# Mutating a nanobody against tetraacyldisaccharide 4'-kinase

Target, from the gammaproteobacterial enzyme: MVGNLTAGGNGKTPVVVWLVEQLQQRGIRVGVVSRGYGGKAESYPLLLSADTTTAQAGDEPVLIYQRTDAPVAVSPVRSDAVKAILA

Starting nanobody: DVQLVESGGGLVNPGGSLRLSCAASGRDFGRLDIGWFRQAPGKEREFVVAISSDGGTYDAVSLEGRFTISRDNAKNTVYLQINSLRPEDTAVYYCASVIPIIDLGGEERFEVHYWGQGTLVTVSS

Computed backbone of the complex, before any changes:
């Protein structure tokens, strides 16, 4: 049984990529944060780089980073991921 | 640190226009992204418009393009032009140093580094 689609919004990667790209086209710097579901990094927060794997950060954050080059950070604690973006 | 000071608020007739200023002190003004927010009586503070250090702009869809932001880096100042003013635009307007953050488990929101003190705009009814 599929419960619901209570996951409203999570995993909506194409919408996020589109939004990041629209902001970038307007010259707006945008950051992306995530809990990193599906991944396990050696430490958090993890600011993604070209070498970051889906095993470390999860599929969605890596895909967004690769598609957009926007700053992306993951952490189980949201404020730590934001802090990594702002540094 | 950066200090932000708003000015230009006041009483205005419906249909009128008003230009708010946000003067920044401190170094690195040219690297700041600046946003305007407002808080109407009895409501929560809401995003209005932002301008990036590179000049890109982003506005709240519900405002129908009546709010135009610009910056003058020589004067360390950001301007908010408000046209076709309506009574519902009555609010305290704040400028802020911001960065937009998209949270994959949630909604886009701006993270604020520094807030200004606010300037009151009253549109008579």
């Amino acid at each position: 049984m599929v419960g619901n689609l209570t996951a409203g919004g999570n995993g909506k990667t194409p919408v996020v990529v589109w939004l990041v790209e629209q902001l970038q086209q307007r010259g707006i710097r945008v950051g992306v944060v995530s809990r990193g579901y599906g991944g396990k990094a050696e430490s958090y927060p993890l600011l993604l780089s070209a070498d970051t794997t889906t095993a470390q950060a999860g599929d969605e954050p890596v895909l967004i980073y690769q598609r957009t080059d926007a700053p992306v950070a993951v952490s189980p604690v949201r404020s730590d991921a934001v802090k990594a973006i702002l540094a | 640190d950066v200090q932000l000071v708003e000015s230009g608020g006041g009483l205005v007739n419906p249909g009128g226009s008003l230009r708010l200023s946000c003067a920044a002190s401190g170094r690195d003004f040219g690297r700041l992204d600046i946003g305007w927010f407002r808080q109407a009586p009895g409501k929560e503070r809401e995003f209005v418009v932002a301008i990036s250090s590179d000049g890109g702009t982003y506005d709240a869809v519900s405002l129908e393009g009546r709010f135009t932001i610009s910056r003058d880096n020589a004067k360390n100042t950001v301007y908010l032009q408000i046209n076709s003013l309506r009574p519902e635009d009555t609010a305290v307007y704040y400028c802020a140093s911001v960065i937009p953050i998209i949270d994959l488990g949630g909604e886009e929101r701006f993270e604020v580094h520094y807030w200004g003190q606010g300037t009151l705009v009253t549109v008579s009814s």

The site centred on a target strand, G31 to S34, flanked by helices and a loop. The nanobody's CDR3 lay along this strand, with P100, I102 and L104 making backbone hydrogen bonds to it. Nearby, nanobody D103 and E111 formed salt bridges with target R78.

All structures and effects on binding were computed by a model, not measured. Residues are numbered sequentially along each chain, not by an antibody scheme. Every mutation was in the nanobody, and each trial was compared with the parent, the best design up to that point.

## CDR3 along the target strand

Trial 1 was L32->E/L104->M. L32, in CDR1, had no stable contact, while L104 packed against target V16, V32, S34, E60, P61 and I64 and made a backbone hydrogen bond to V33. With these mutations, the complex was predicted to be more tightly bound, and the variant became the parent.

E32 grazed target R29, and M104 kept only S34 and I64. Nanobody I102 gained target V20, while D103 lost its salt bridge and most of its contact with target V33. A better-seated I102 or a favourable charge near R29 may have helped, but the contacts do not clearly explain the gain.

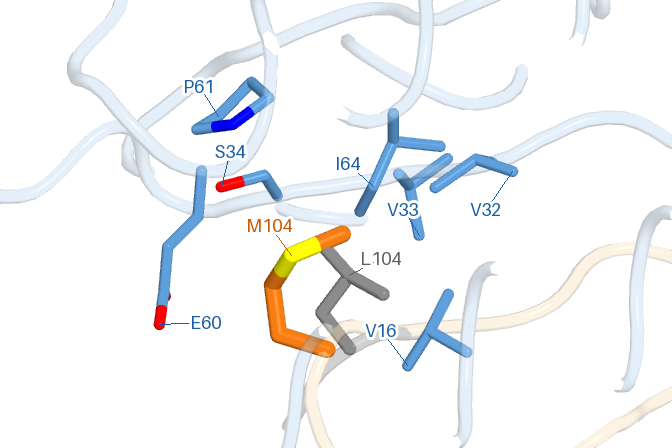
L104->M near target V33, S34 and I64, with the old side chain gray, the new one orange and target residues blue. The close-ups each come from a single predicted structure, whose polar contacts are dashed; some don't hold up in repeat predictions, and the text doesn't count them.

Trial 2 made the change T57->N/R109->H. T57, in CDR2, had no lasting contact, and R109 sat close to the like-charged target R78. The predicted outcome for binding was essentially no change, so the parent stayed. N57 hydrogen-bonded to target R26 through a backbone contact, H109 brushed R78, and M104 picked up target E60. Easing the charge repulsion apparently brought no net benefit in this pair.

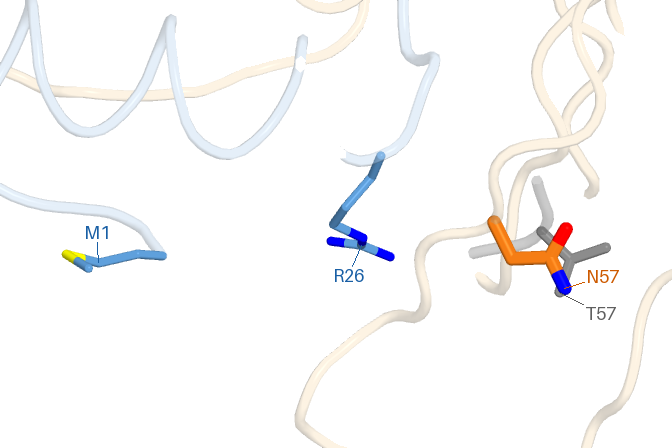
T57->N with target M1 and R26.

In trial 3, D103->E/V112->L lengthened two side chains. D103 had lightly touched target V16 and V33, and V112 had grazed target L86. The pair appeared highly detrimental to predicted binding and was dropped. The model could not place the variant reliably, leaving no new contacts to read. Even conservative extensions may have crowded the loop.

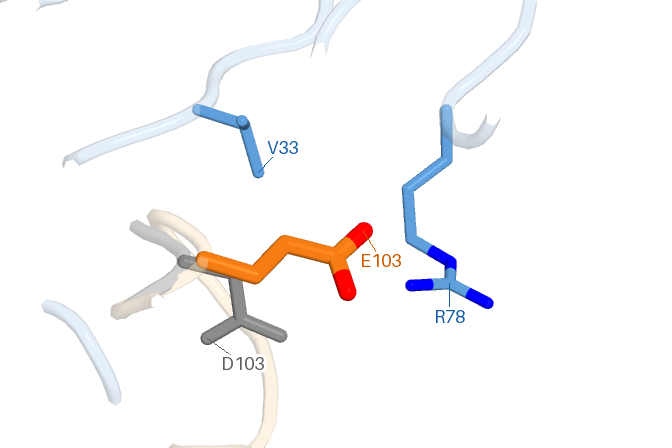
D103->E with target V33 and R78.

Trial 4 was Y58->M/I102->T. Y58 rested on target I28, while I102 sat among target V16, L19, V20 and V30 and made backbone hydrogen bonds to G31 and V33. The modelled complex seemed far more loosely bound, with no dependable pose, and the parent was kept. Threonine retains isoleucine's branching but is smaller and polar, probably a poor match for this hydrophobic patch.

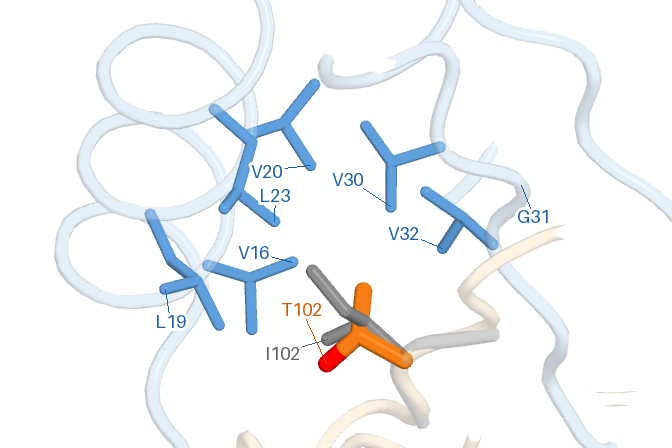
I102->T among target V16, L19, V20 and V30.

Trial 5 introduced I102->W/M104->R, changing the residue in that patch and the one packed against target S34 and I64. The computed outcome was a steep decline, and the variant was discarded. Its placement was uncertain. Tryptophan may not have fitted where isoleucine did, and arginine would have brought a charge beside nonpolar I64.

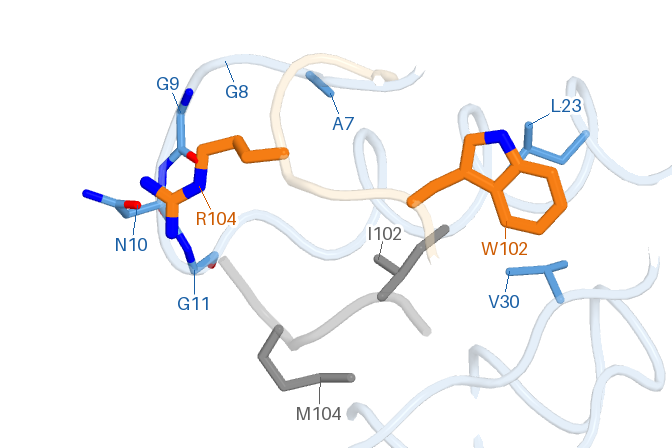
I102->W/M104->R superimposed on the parent's pose, near target A7 to G11, L23 and V30.

In trial 6, T57->F/I102->L put an aromatic ring at a noncontacting position and swapped the isoleucine on target V16, L19, V20 and V30 for its isomer. This appeared detrimental to predicted binding, gave no trustworthy pose and was not kept. Leucine is similarly hydrophobic but lacks the β-branching that favours an extended backbone. Together, the I102 variants suggested that shape mattered as well as hydrophobicity, although each carried a second mutation.

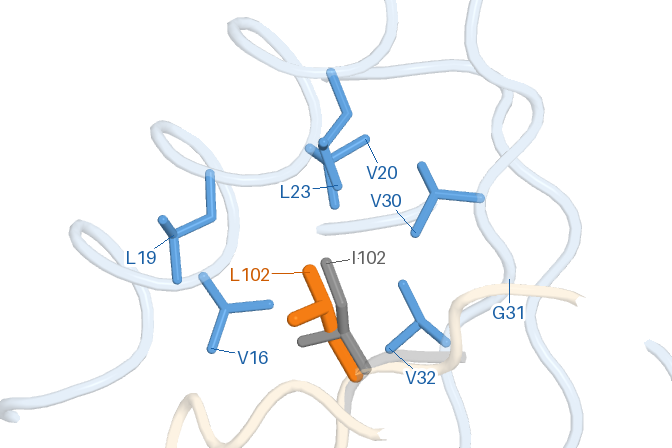
I102->L among target V16, L19, V20 and V30.

## Charges and side chains around the strand

Trial 7 was S53->D/E108->D. S53, in CDR2, made no persistent contact, and E108 only skimmed target L23. The complex was predicted to be more loosely bound, so the parent remained. The model settled on no clear pose, and such sparse original contacts do not explain the decline.

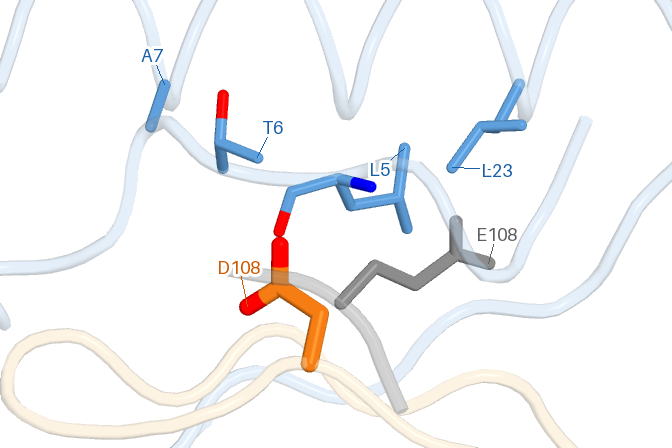
E108->D with target L5, T6, A7 and L23.

Trial 8 combined the same CDR2 change with a charge reversal, S53->D/E111->R. E111 had formed a salt bridge with target R78 and packed on V82. The predicted outcome was a large decline, without a reliable pose, and the variant was set aside. Since trial 7 shared S53->D and fell less, E111->R probably added to the damage by turning attraction to R78 into repulsion.

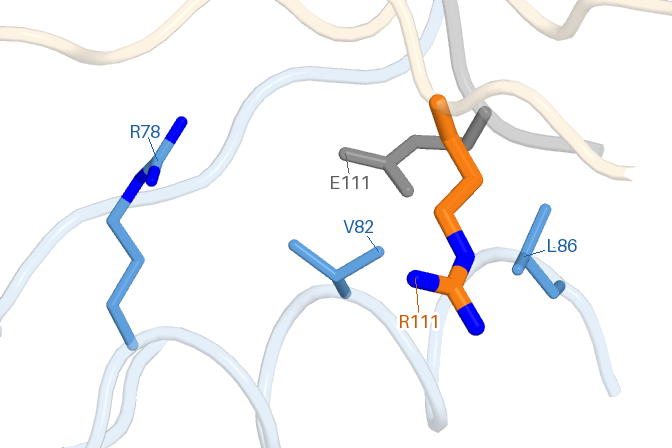
E111->R with target R78, V82 and L86.

In trial 9, the mutations were I101->E/G106->M. I101 lay against target G31, V33 and I85, and G106 was in marginal contact with target V16 and L19. They appeared strongly detrimental to modelled binding and were dropped. No arrangement was convincing. A carboxylate is costly to bury against nonpolar residues, and replacing glycine may also have constrained the loop.

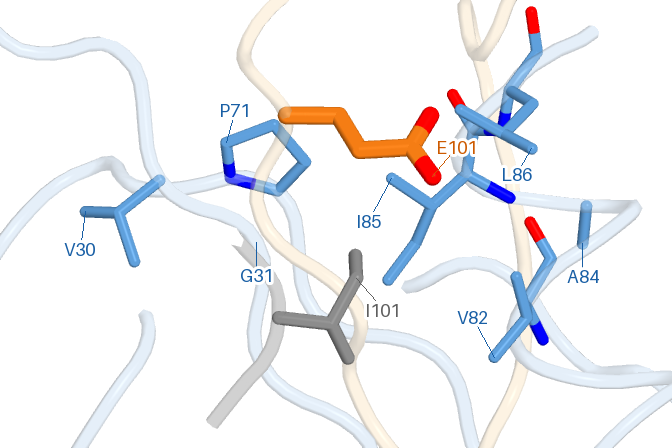
I101->E superimposed on the parent's pose, near target G31, V82 and I85.

Trial 10 was R31->S/D103->S. Nanobody R31 had grazed target R29, and D103 had brushed target V16 and V33. With both replaced by serine, the computed complex seemed more loosely bound, and the parent stayed. The pose was unresolved. As neither old residue touched much, an effect on loop shape was possible, but the contacts offered no explanation.

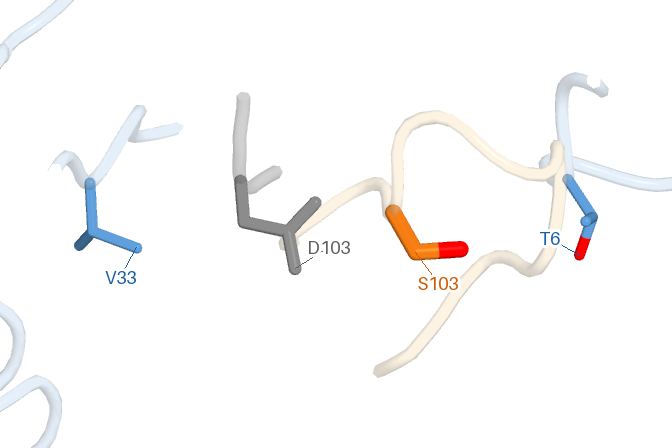
D103->S superimposed on the parent's pose, near target T6 and V33.

Trial 11 made the change Y58->L/G105->Y. Y58 had packed on target I28, whereas G105 had no regular partner. The predicted outcome was a decline, and the variant, which could not be positioned with confidence, was not kept. Glycine permits backbone angles that tyrosine disfavours, so CDR3 may have turned less easily; losing the ring at 58 could also have contributed.

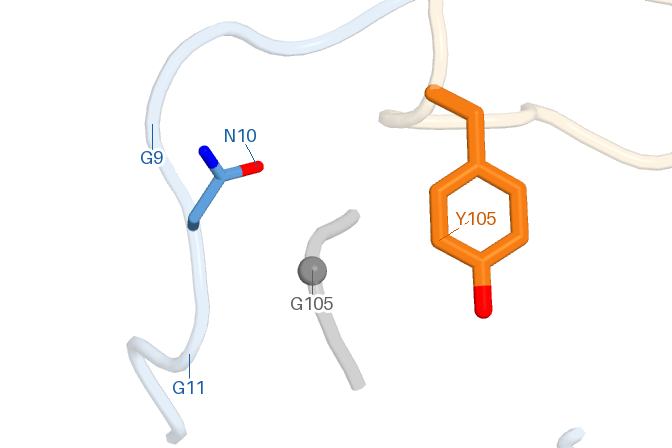
G105->Y superimposed on the parent's pose, near target G9, N10 and G11.

In trial 12, S52->D/R109->Y replaced a serine lightly touching target R26, G27 and I28, and the arginine beside target R78. The pair appeared detrimental to predicted binding, yielded no firm pose and was discarded. Aspartate may have sat poorly beside nonpolar I28, or tyrosine may have been too bulky. Again, removing the like charge did not produce a gain.

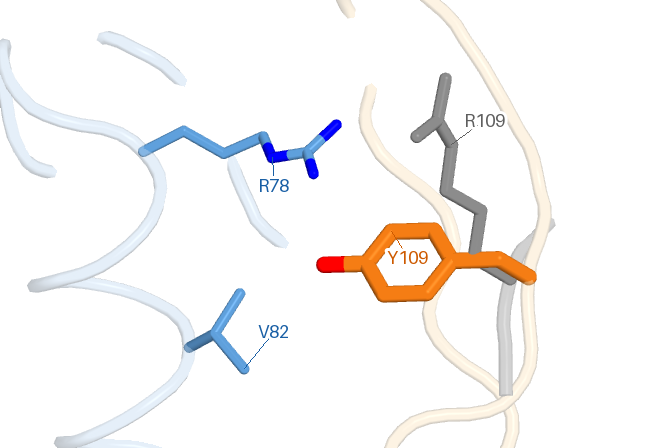
R109->Y with target R78 and V82.

Trial 13 was M104->I/G106->S. M104 had contacted target S34 and I64, and G106 had skimmed target V16 and L19. The modelled complex seemed about as tightly bound, and the parent was retained.

The pose shifted. I104 packed on target V32, S34, P61 and I64 and made a backbone hydrogen bond to V33, while S106 had no stable contact. Nanobody D103 regained target V33 and its salt bridge to R78, and R109 moved away from that arginine, but I99 and P100 lost target R29. Gains and losses may have cancelled, a reminder that extra contacts at the mutated residue need not help the whole interface.

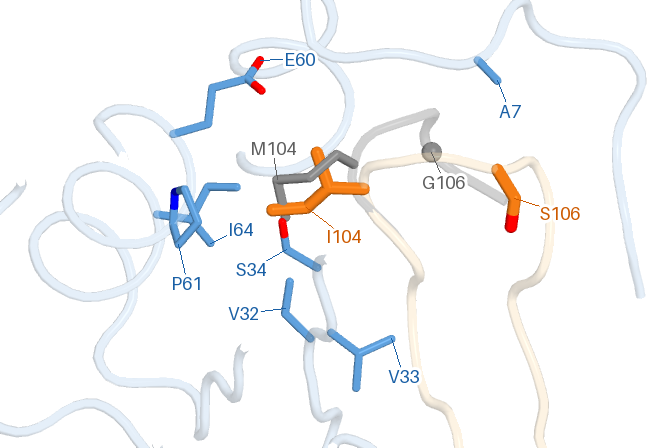
M104->I/G106->S with target V32, V33, S34, P61 and I64.

Trial 14 introduced D33->G/I101->D. Nanobody D33 had just reached target I28 and R29, while I101 covered target G31, V33 and I85. The computed outcome was a sharp decline, with no credible pose, and the parent stayed. As in trial 9, an acid on this nonpolar surface was the likely problem, though the CDR1 glycine could have added to it.

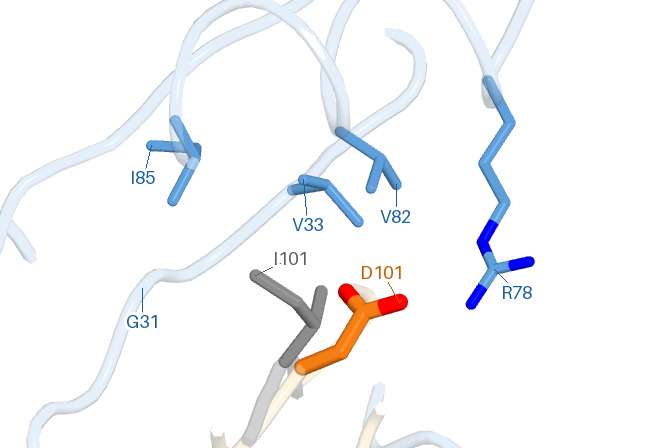
I101->D with target G31, V33, V82 and I85.

In trial 15, D54->T/D103->M removed two negative charges. D54 had grazed target G27, and D103 target V16 and V33. This appeared detrimental to predicted binding and was dropped; the pose was uncertain. Glutamate, serine and methionine at 103 had all accompanied declines, hinting that aspartate mattered more than its light contacts implied, though no variant tested it alone.

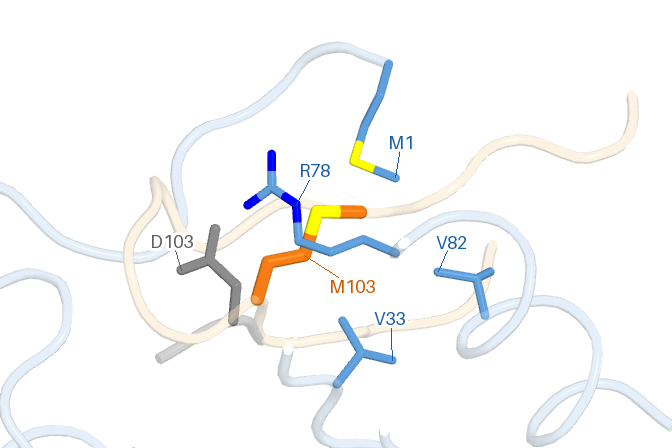
D103->M with target M1, V33, R78 and V82.

Trial 16 was S53->W/I101->R, changing a noncontacting serine and the isoleucine on target G31, V33 and I85. The complex was predicted to be much more loosely bound, lacked a dependable pose and was not carried forward. Both signs of charge at 101 had now coincided with large losses, suggesting that the position needed a nonpolar side chain.

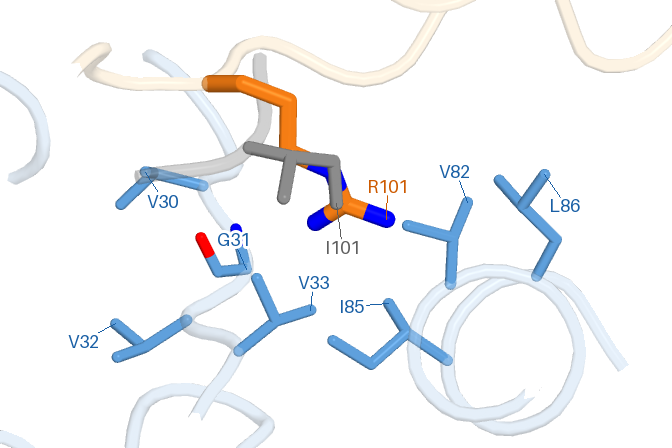
I101->R superimposed on the parent's pose, near target G31, V33 and I85.

Trial 17 made the change G106->L/E108->D. G106 had brushed target V16 and L19, and E108 target L23. The modelled outcome was a decline, with unclear placement, so the parent remained. Serine had been tolerated at 106, whereas methionine and leucine accompanied losses, suggesting limited room. However, E108->D had also been part of the decline in trial 7.

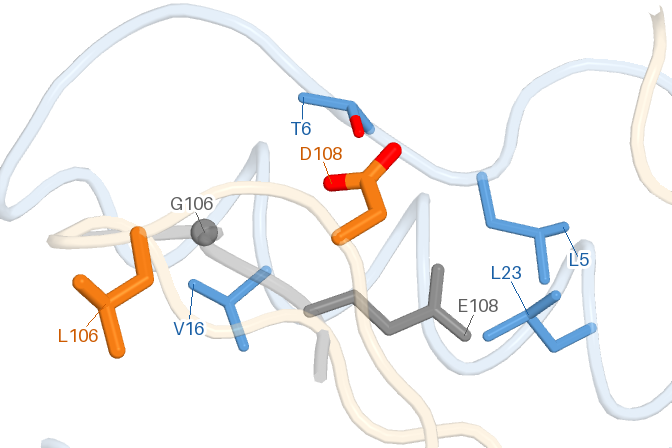
G106->L/E108->D superimposed on the parent's pose, near target L5, T6, V16 and L23.

## CDR2 and the target's R26 to I28 segment

In trial 18, S52->A/V112->A trimmed two side chains. S52 had lightly touched target R26, G27 and I28, and V112 had grazed target L86. The pair appeared highly beneficial to predicted binding, and the variant became the parent.

A52 packed on target I28, while A112 still only grazed L86. Nanobody D54 gained a salt bridge to target R26, and Y58 left I28 to hydrogen-bond with R26. Removing the serine hydroxyl may have let CDR2 settle against I28 and engage the arginine. The new contacts clustered around 52, but a contribution from A112 could not be excluded.

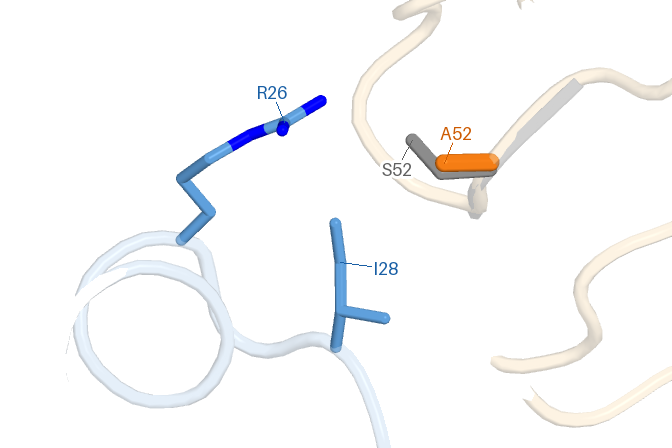
S52->A with target R26 and I28, the earlier nanobody superimposed on the variant's pose.

Trial 19 was A52->W/G56->D. A52 had packed on target I28, and G56 had skimmed target R26. The computed complex seemed more loosely bound, and the parent was kept.

The pose shifted: W52 lay against target R78, and both W52 and D56 hydrogen-bonded to target S79. Nanobody Y58 lost its bond to target R26, I99 lost L86, and P100 lost L23. Tryptophan was probably too large for the space beside I28, and the new contacts apparently did not repay those lost.

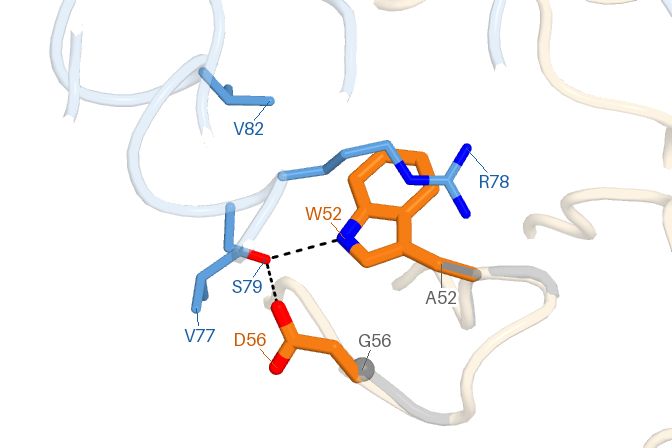
A52->W/G56->D with target V77, R78, S79 and V82, the parent superimposed on the variant's pose.

## The interface as a whole

The best design came from trial 18 and carried L32->E/S52->A/L104->M/V112->A. It was predicted to bind far better than the starting nanobody, with a confidently modelled interface.

Final nanobody: DVQLVESGGGLVNPGGSLRLSCAASGRDFGREDIGWFRQAPGKEREFVVAIASDGGTYDAVSLEGRFTISRDNAKNTVYLQINSLRPEDTAVYYCASVIPIIDMGGEERFEAHYWGQGTLVTVSS

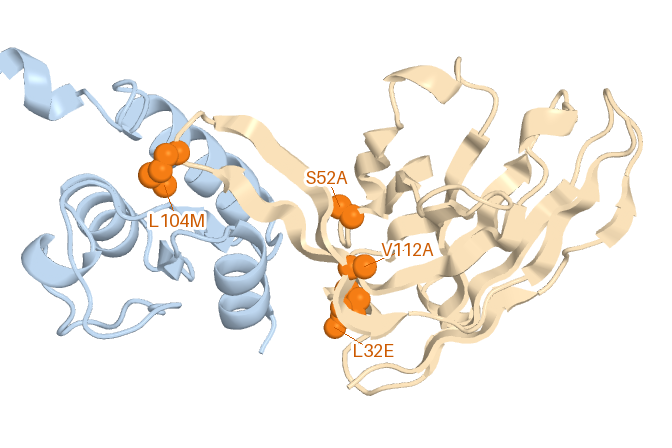
The final complex, with the target pale blue, the nanobody pale orange and side chains that differ from the start as orange spheres.

The predictions favoured a hydrophobic CDR3 paired with the target strand, with backbone hydrogen bonds from P100 to target G31 and from I102 to G31 and V33. I99 and P100 covered target R29 and V30, I101 lay on V33 and I85, and I102 filled the patch of V16, L19, V20 and V30. Isoleucine was best left at both 101 and 102. Position 104, beside target I64, was more forgiving and accommodated leucine, methionine or isoleucine.

Around this core, they favoured an acid at 111 facing target R78, with H113 packing on target L86 and hydrogen-bonding to its backbone. In CDR2, they favoured a small nonpolar residue at 52 against target I28, with D54 and Y58 engaging target R26. Alanine at 112 and aspartate at 103 also belonged to the preferred combination.

Because the mutations came in pairs, these individual preferences remain inferences. The predictions argued against charge at 101, a polar or reshaped side chain at 102, arginine at 104 or 111, and added bulk at 52, 105, 106 or 112.